Designing an antibody Fv against a Chitinimonas Fe2OG dioxygenase domain-containing protein

The target was an Fe2OG dioxygenase domain-containing protein from Chitinimonas: MPIGFRAGRQQTGYQTFTFLHVKWPTWLGSRLLGFDGHLIFYPAGSHIPPHIDQVANGCHYRINLVLWQPARGGEFVCHDVQGRPCWSLGRRLFFFRPDQMTHSISRCESRRLVLSLGWALRDR

The starting Fv, with each chain numbered sequentially: VH: EVQLVESGGGLVQPGGSLRLSCAASGFTYDYYYSHWVRQAPGKGLEWVASIDSYDGDTSYADSVKGRFTISADTSKNTAYLQMNSLRAEDTAVYYCAREENESPFTVDDRLYWGQGTLVTVSS VL: DIQMTQSPSSLSASVGDRVTITCRASQSIKNLLAWYQQKPGKAPKLLIYSASNLQSGVPSRFSGSRSGTDFTLTISSLQPEDFATYYCQQFDPNTYVLTFGQGTKVEIK

All structures and binding outcomes here were predicted by a computer model, and none was measured.

Trial 1. Here's what heavy-chain Y31N did to the binder: it raised predicted affinity. This CDR-H1 tyrosine had rested against target His21 and Lys23, whereas the smaller asparagine only grazed target Arg6 and Thr18. Heavy-chain Tyr54 now reached target His21, and heavy-chain Pro104 met target Asp36, so removing the ring may have let nearby loops settle. The variant became the parent sequence, the best design so far and the base for further mutations.

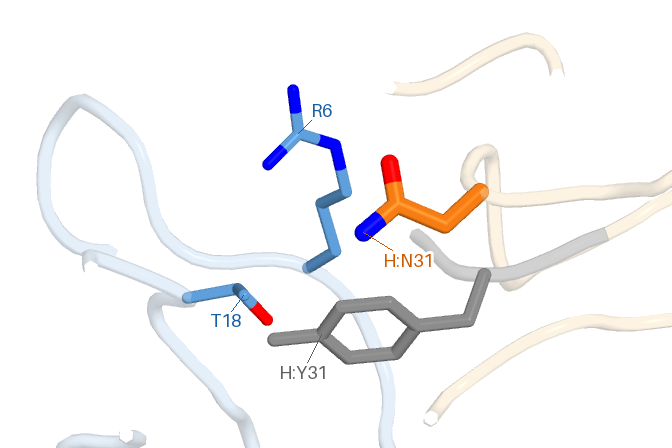
Heavy-chain Y31N near target Arg6 and Thr18, with the old side chain overlaid in gray, the new one in orange and target residues in blue. Here and below, any dashes link polar atoms that lie close in one sampled model; a bond that most other predictions lack is treated as absent in the text.

Trial 2. With heavy-chain D55Q included, the binder was predicted to track the parent sequence closely. The CDR-H2 aspartate had formed a salt bridge with target Lys23, which neutral glutamine only brushed. That bridge seemed dispensable, perhaps because heavy-chain Asp52 also paired with the lysine. The mutation was not kept.

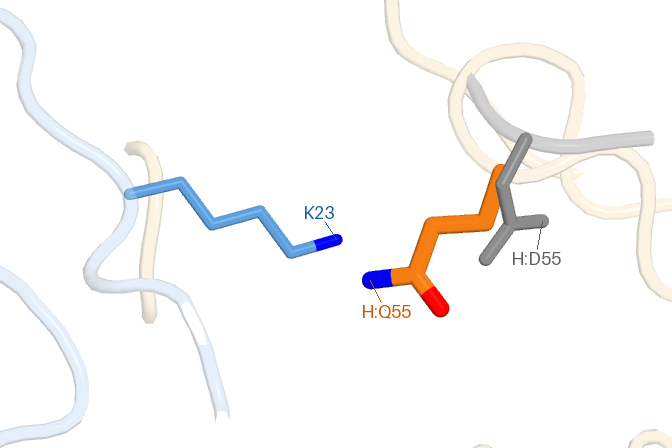
Heavy-chain D55Q beside target Lys23, with the old binder laid onto the new pose.

Trial 3. The prediction for heavy-chain E102Q, in short: a neutral change. In CDR-H3, glutamine still lay against target Arg9 but lost the glutamate's hydrogen bond to that residue's backbone, along with a main-chain bond to target His38. Neither those bonds nor the negative charge appeared essential, and the parent sequence stayed.

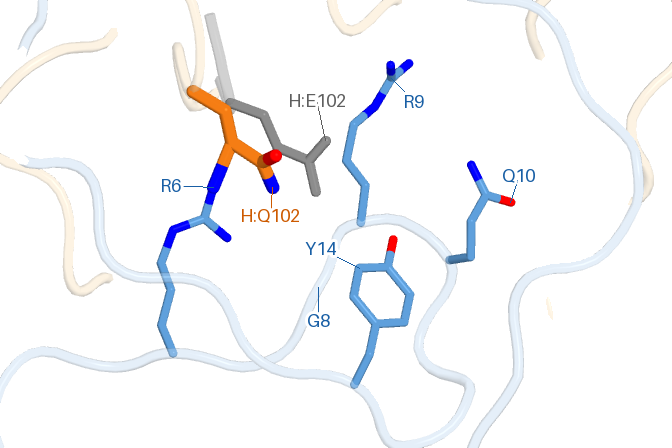
Heavy-chain E102Q among target Arg6, Gly8, Arg9, Gln10 and Tyr14.

Trial 4. Together, heavy-chain Y54D and P104I sharply lowered predicted affinity. In CDR-H2, Asp54 traded the tyrosine's packing against target Thr18 and His21 for a salt bridge to target Lys23, while heavy-chain Asp52 lost its own bridge to that lysine. In CDR-H3, Ile104 kept the proline's contacts with target His21 through Lys23 but lost target Asp36. The cost could not be assigned to either mutation from this trial, and both were dropped.

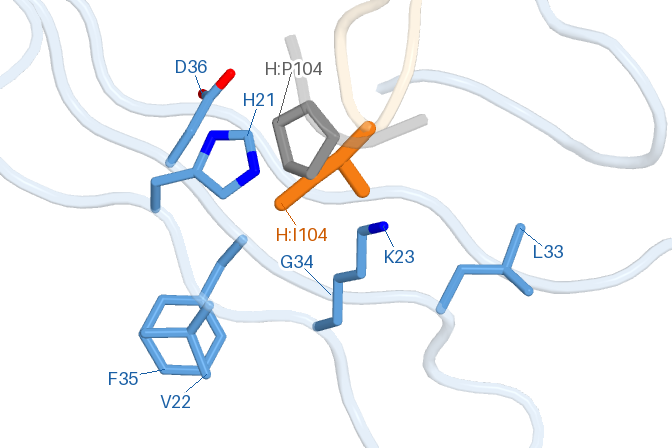
Heavy-chain P104I with target His21 through Lys23 and Leu33 through Asp36.

Trial 5. As long as it carried heavy-chain D52F and light-chain N31Y, the binder was expected to underperform the parent sequence. Heavy-chain Phe52 leaned on target Lys23 but could supply neither the aspartate's salt bridge to it nor its hydrogen bond to target His21. Light-chain Tyr31, in CDR-L1, turned a faint contact into packing against target Ile52 and Gln54. The lost polar pairing may have outweighed the added surface. Neither mutation was retained.

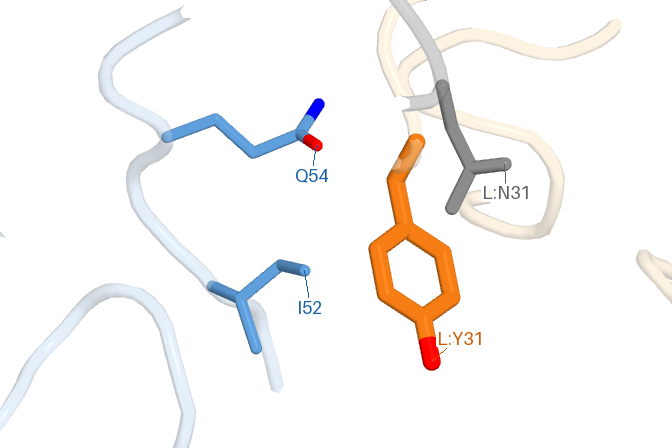
Light-chain N31Y beside target Ile52 and Gln54.

Trial 6. Summary for heavy-chain T28I with E102Q: a neutral change in modelled binding. In CDR-H1, isoleucine sat against target Arg6, which threonine had only skimmed. Heavy-chain Gln102 again lost the glutamate's hydrogen bonds and this time made only glancing contacts. Since E102Q alone had been neutral, the extra packing probably added little, and the pair was set aside.

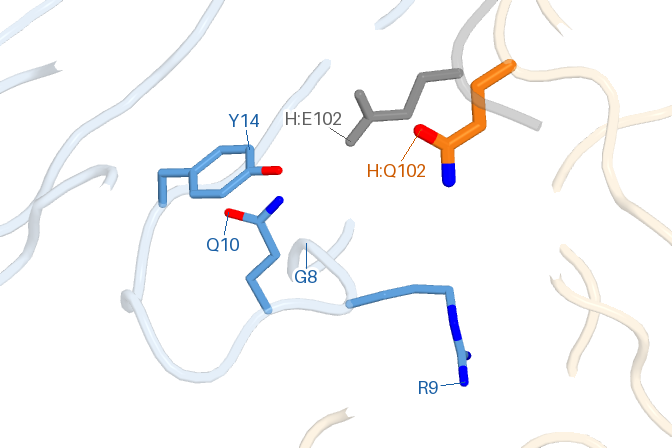
Heavy-chain E102Q near target Gly8, Arg9, Gln10 and Tyr14.

Trial 7. Here's what heavy-chain P104I did on its own: it lowered predicted affinity. Isoleucine again touched target His21, Val22 and Lys23 while missing target Asp36. Proline's compact, rigid ring may have shaped CDR-H3 to fit these strands, and it stayed. The drop was smaller than in trial 4, suggesting that Y54D had done additional harm there.

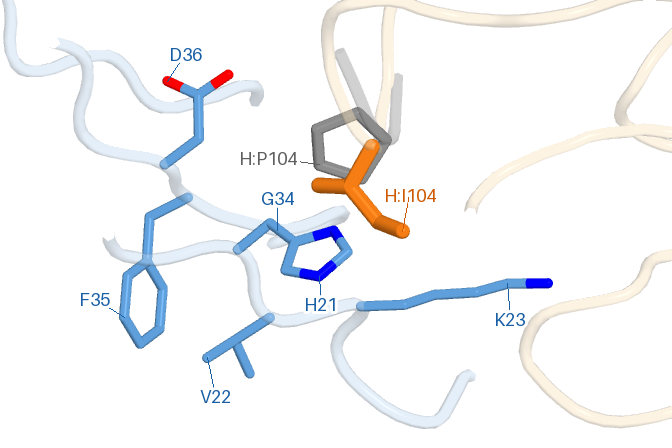
Heavy-chain P104I with target His21 through Lys23 and Gly34 through Asp36.

Trial 8. With heavy-chain Y54F and light-chain L32W included, the binder was predicted to fall behind the parent sequence. The heavy-chain ring shifted from target Thr18 and His21 to Lys23. Light-chain Leu32 had covered target Gln54, Val55 and Ala56, but tryptophan met only Gln54, and nearby light-chain Lys30 lost its bonds to target Gly58 and Asp123. The bulkier residue may have displaced CDR-L1, although neither mutation was tested alone. Both were discarded.

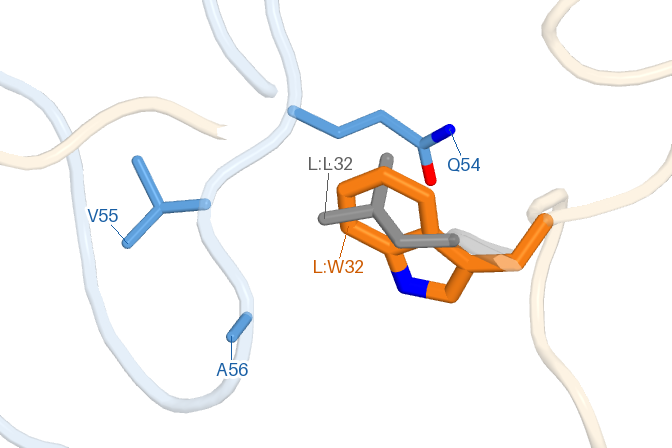
Light-chain L32W beside target Gln54, Val55 and Ala56.

Trial 9. Light-chain Y96G amounted to a neutral change in computed binding. The CDR-L3 tyrosine had packed against target Lys23 and hydrogen-bonded to it, while glycine made no lasting contact. A new bond from heavy-chain Tyr54 to that lysine's backbone may have compensated. The parent sequence kept its tyrosine.

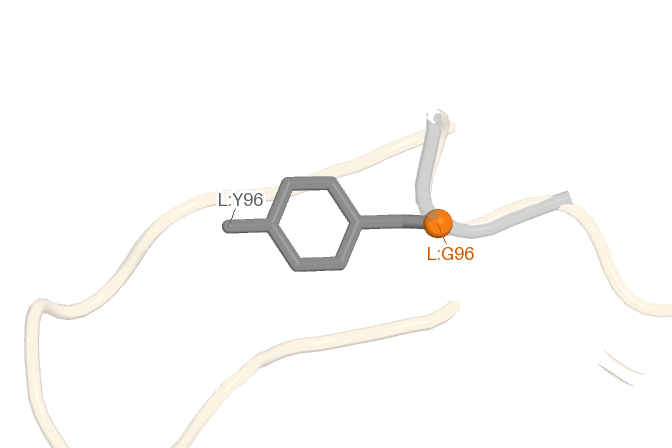
Light-chain Y96G, with the old binder laid onto the new pose and no target residue close enough to draw.

Trial 10. Heavy-chain F105M greatly lowered predicted affinity. This CDR-H3 phenylalanine had nestled among target Gly34 through Asp36, His60, and Gly118 through Ala120. Methionine reached most of these but missed His60, and heavy-chain Pro104 slipped off target Val22. A flexible side chain probably filled this pocket less well than a flat aromatic ring. The mutation was rejected.

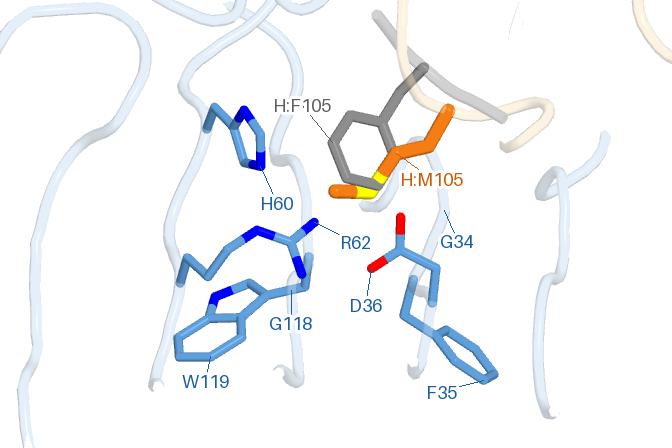
Heavy-chain F105M among target Gly34, Phe35, Asp36, His60, Arg62, Gly118 and Trp119.

Trial 11. Carrying heavy-chain E102L and light-chain K30L, the binder was expected to roughly match the parent sequence. Heavy-chain Leu102 left target Arg9 and His38 for packing against Arg6 and a main-chain bond to His21. Light-chain Leu30 touched target Gln54, giving up the lysine's salt bridge to target Asp123 and its bond to the Gly58 backbone. New contacts from heavy-chain Tyr29 to target Thr18 and His21 may have offset the losses. Neither mutation was carried forward.

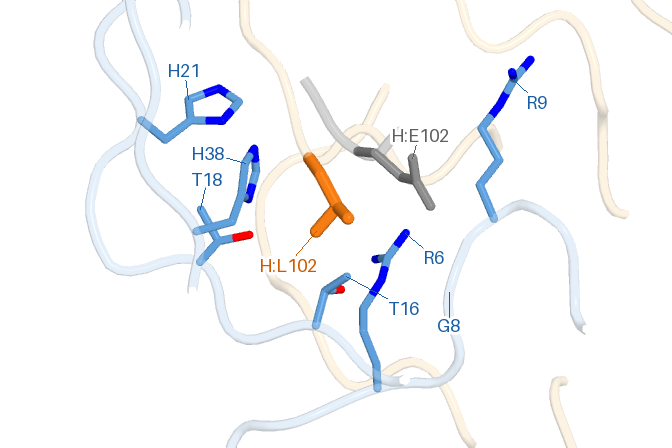
Heavy-chain E102L near target Arg6, Arg9, Thr18, His21 and His38.

Trial 12. Summary for heavy-chain T106V: a predicted improvement. Both threonine and valine lay against target Asp53, so this CDR-H3 residue's own contacts did not explain the gain. Swapping a hydroxyl for a methyl group may have subtly reseated the binder, since heavy-chain Tyr54 gained contact with target Val22 and a bond to the Lys23 backbone. T106V joined Y31N in the parent sequence.

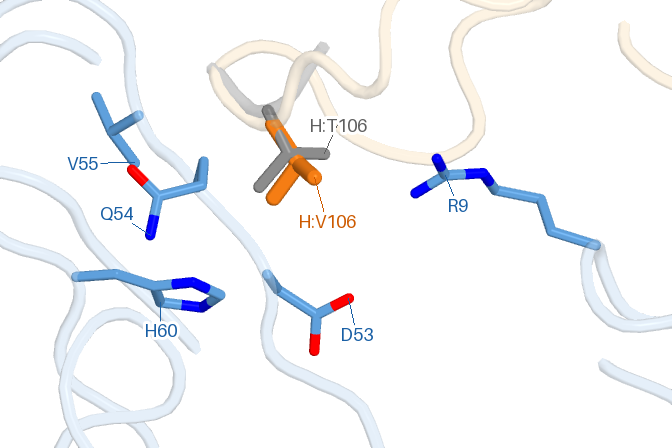
Heavy-chain T106V with target Arg9, Asp53, Gln54, Val55 and His60.

Trial 13. Here's what heavy-chain S103Q and F105Y did together: they raised predicted affinity. Heavy-chain Gln103 exchanged serine's hydrogen bond to target Asp36 for packing, and its backbone bonded to target His21, as did those of heavy-chain Asn101 and Glu102. Heavy-chain Tyr105 kept a ring against target Trp119 and Ala120 while adding hydrogen bonds to target Asp36 and Arg62, charged partners suited to a hydroxyl. Either mutation could have driven the gain, and both entered the parent sequence.

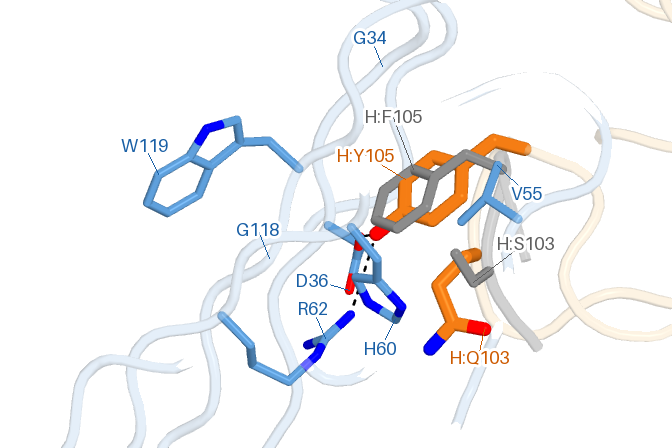
Heavy-chain F105Y and S103Q with target Gly34, Asp36, Val55, His60, Arg62 and Trp119.

Trial 14. With heavy-chain Y105F and light-chain N31S included, predicted binding stayed close to that of the parent sequence. Restoring phenylalanine removed the bonds to target Asp36 and Arg62 but recovered contact with target His60. Light-chain Ser31 replaced packing against target Gln54 with an added hydrogen bond. Unless the serine masked a loss, the tyrosine hydroxyl was optional, hinting that S103Q had mattered in trial 13. The parent sequence was unchanged.

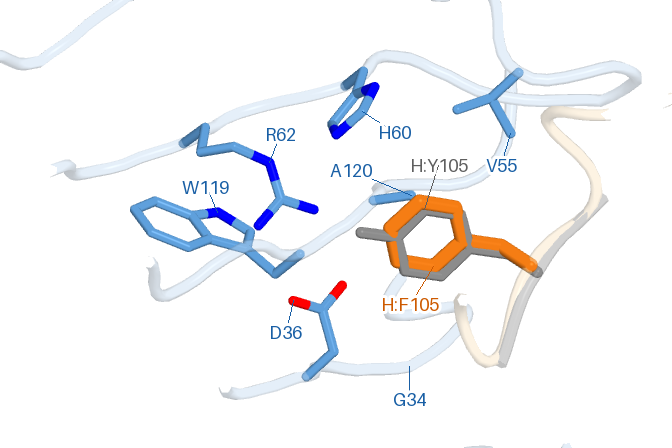
Heavy-chain Y105F among target Asp36, Val55, His60, Arg62, Trp119 and Ala120.

Trial 15. The prediction for heavy-chain Y33M with N101E: a large setback. In CDR-H1, Tyr33 had hydrogen-bonded to target Lys23, whereas methionine found no stable partner. Heavy-chain Glu101 gained a salt bridge to target Arg9, but further along CDR-H3, Gln103 lost its bond to target His21 and Pro104 left target Gly34 and Phe35. The new charge pair apparently could not cover these losses, and both mutations were dropped.

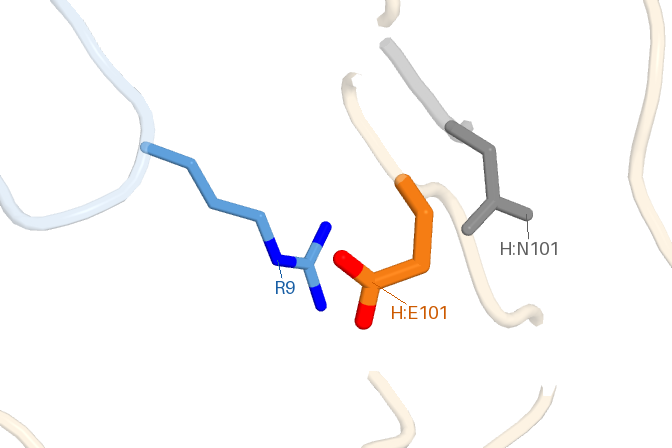
Heavy-chain N101E beside target Arg9.

Trial 16. Heavy-chain Y33D alone cut predicted affinity steeply. Despite its complementary charge, aspartate did not engage target Lys23, probably because it was too short. Heavy-chain Gln103 and Pro104 lost the same contacts as in trial 15, suggesting that the tyrosine both held the lysine and braced CDR-H3. It stayed in the parent sequence.

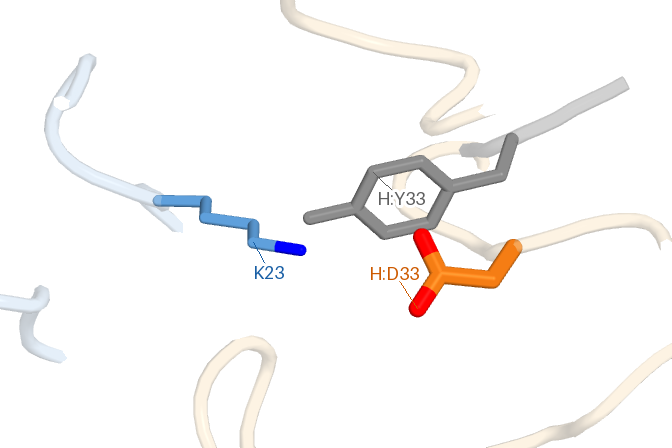
Heavy-chain Y33D near target Lys23.

Trial 17. As long as heavy-chain Y54A and light-chain Y49K were included, the binder was predicted to fall far short of the parent sequence. Heavy-chain Ala54 lost the tyrosine's packing and hydrogen bond with target Lys23. In the light-chain framework, Tyr49 had bonded to the backbone of target Arg9, while lysine hardly reached Arg9 or Gln10 and put a positive charge near the arginine. Either mutation could have been costly, and neither was kept.

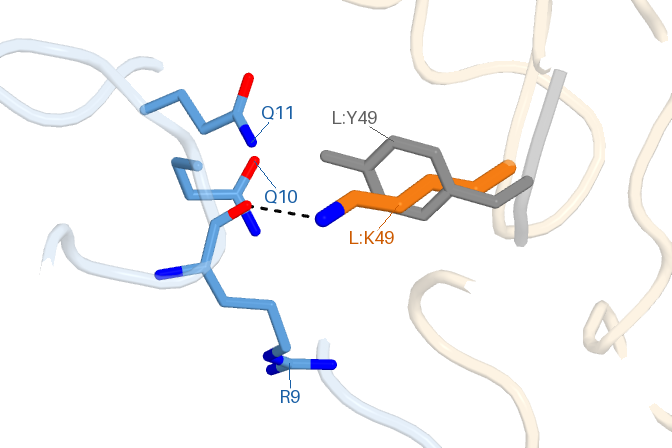
Light-chain Y49K near target Arg9, Gln10 and Gln11.

The best design came from trial 13 and carried heavy-chain Y31N, S103Q, F105Y and T106V, with the light chain unchanged. Its interface was modelled with confidence, and its predicted binding was far better than the starting design's.

The final sequence: VH: EVQLVESGGGLVQPGGSLRLSCAASGFTYDNYYSHWVRQAPGKGLEWVASIDSYDGDTSYADSVKGRFTISADTSKNTAYLQMNSLRAEDTAVYYCAREENEQPYVVDDRLYWGQGTLVTVSS VL: DIQMTQSPSSLSASVGDRVTITCRASQSIKNLLAWYQQKPGKAPKLLIYSASNLQSGVPSRFSGSRSGTDFTLTISSLQPEDFATYYCQQFDPNTYVLTFGQGTKVEIK

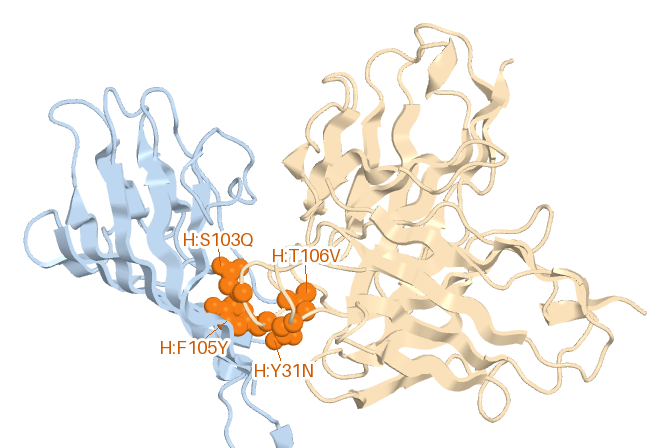
The final complex, with the target in pale blue, the binder in pale orange and the mutated side chains as orange spheres.

So what did this target want from a binder? The predictions favored an interface centered on heavy-chain CDR-H3. Position 105 called for an aromatic ring, tyrosine or phenylalanine, in the pocket around target Gly34, Asp36 and Trp119. Beside it, proline beat isoleucine at 104 and valine beat threonine at 106. Glutamine at 103 belonged to a favored pair, though it was never tested alone.

Around target His21 and Lys23, the predictions favored tyrosine at heavy-chain 33 and the smaller asparagine over tyrosine at heavy-chain 31. Evidence from paired mutations also supported keeping heavy-chain Asp52 and Tyr54 there, light-chain Leu32 against target Val55 and Ala56, and light-chain Tyr49 by target Arg9. Heavy-chain positions 28, 55 and 102 and light-chain positions 30 and 96 tolerated the substitutions tried.

The clearest things to avoid were losing the ring at heavy-chain 33 or 105 and replacing heavy-chain Pro104. New salt bridges did not rescue variants that gave up a well-placed tyrosine, and some existing bridges could go at no predicted cost. Overall, the predictions favored a well-seated CDR-H3 and its supporting aromatic residues over added charge.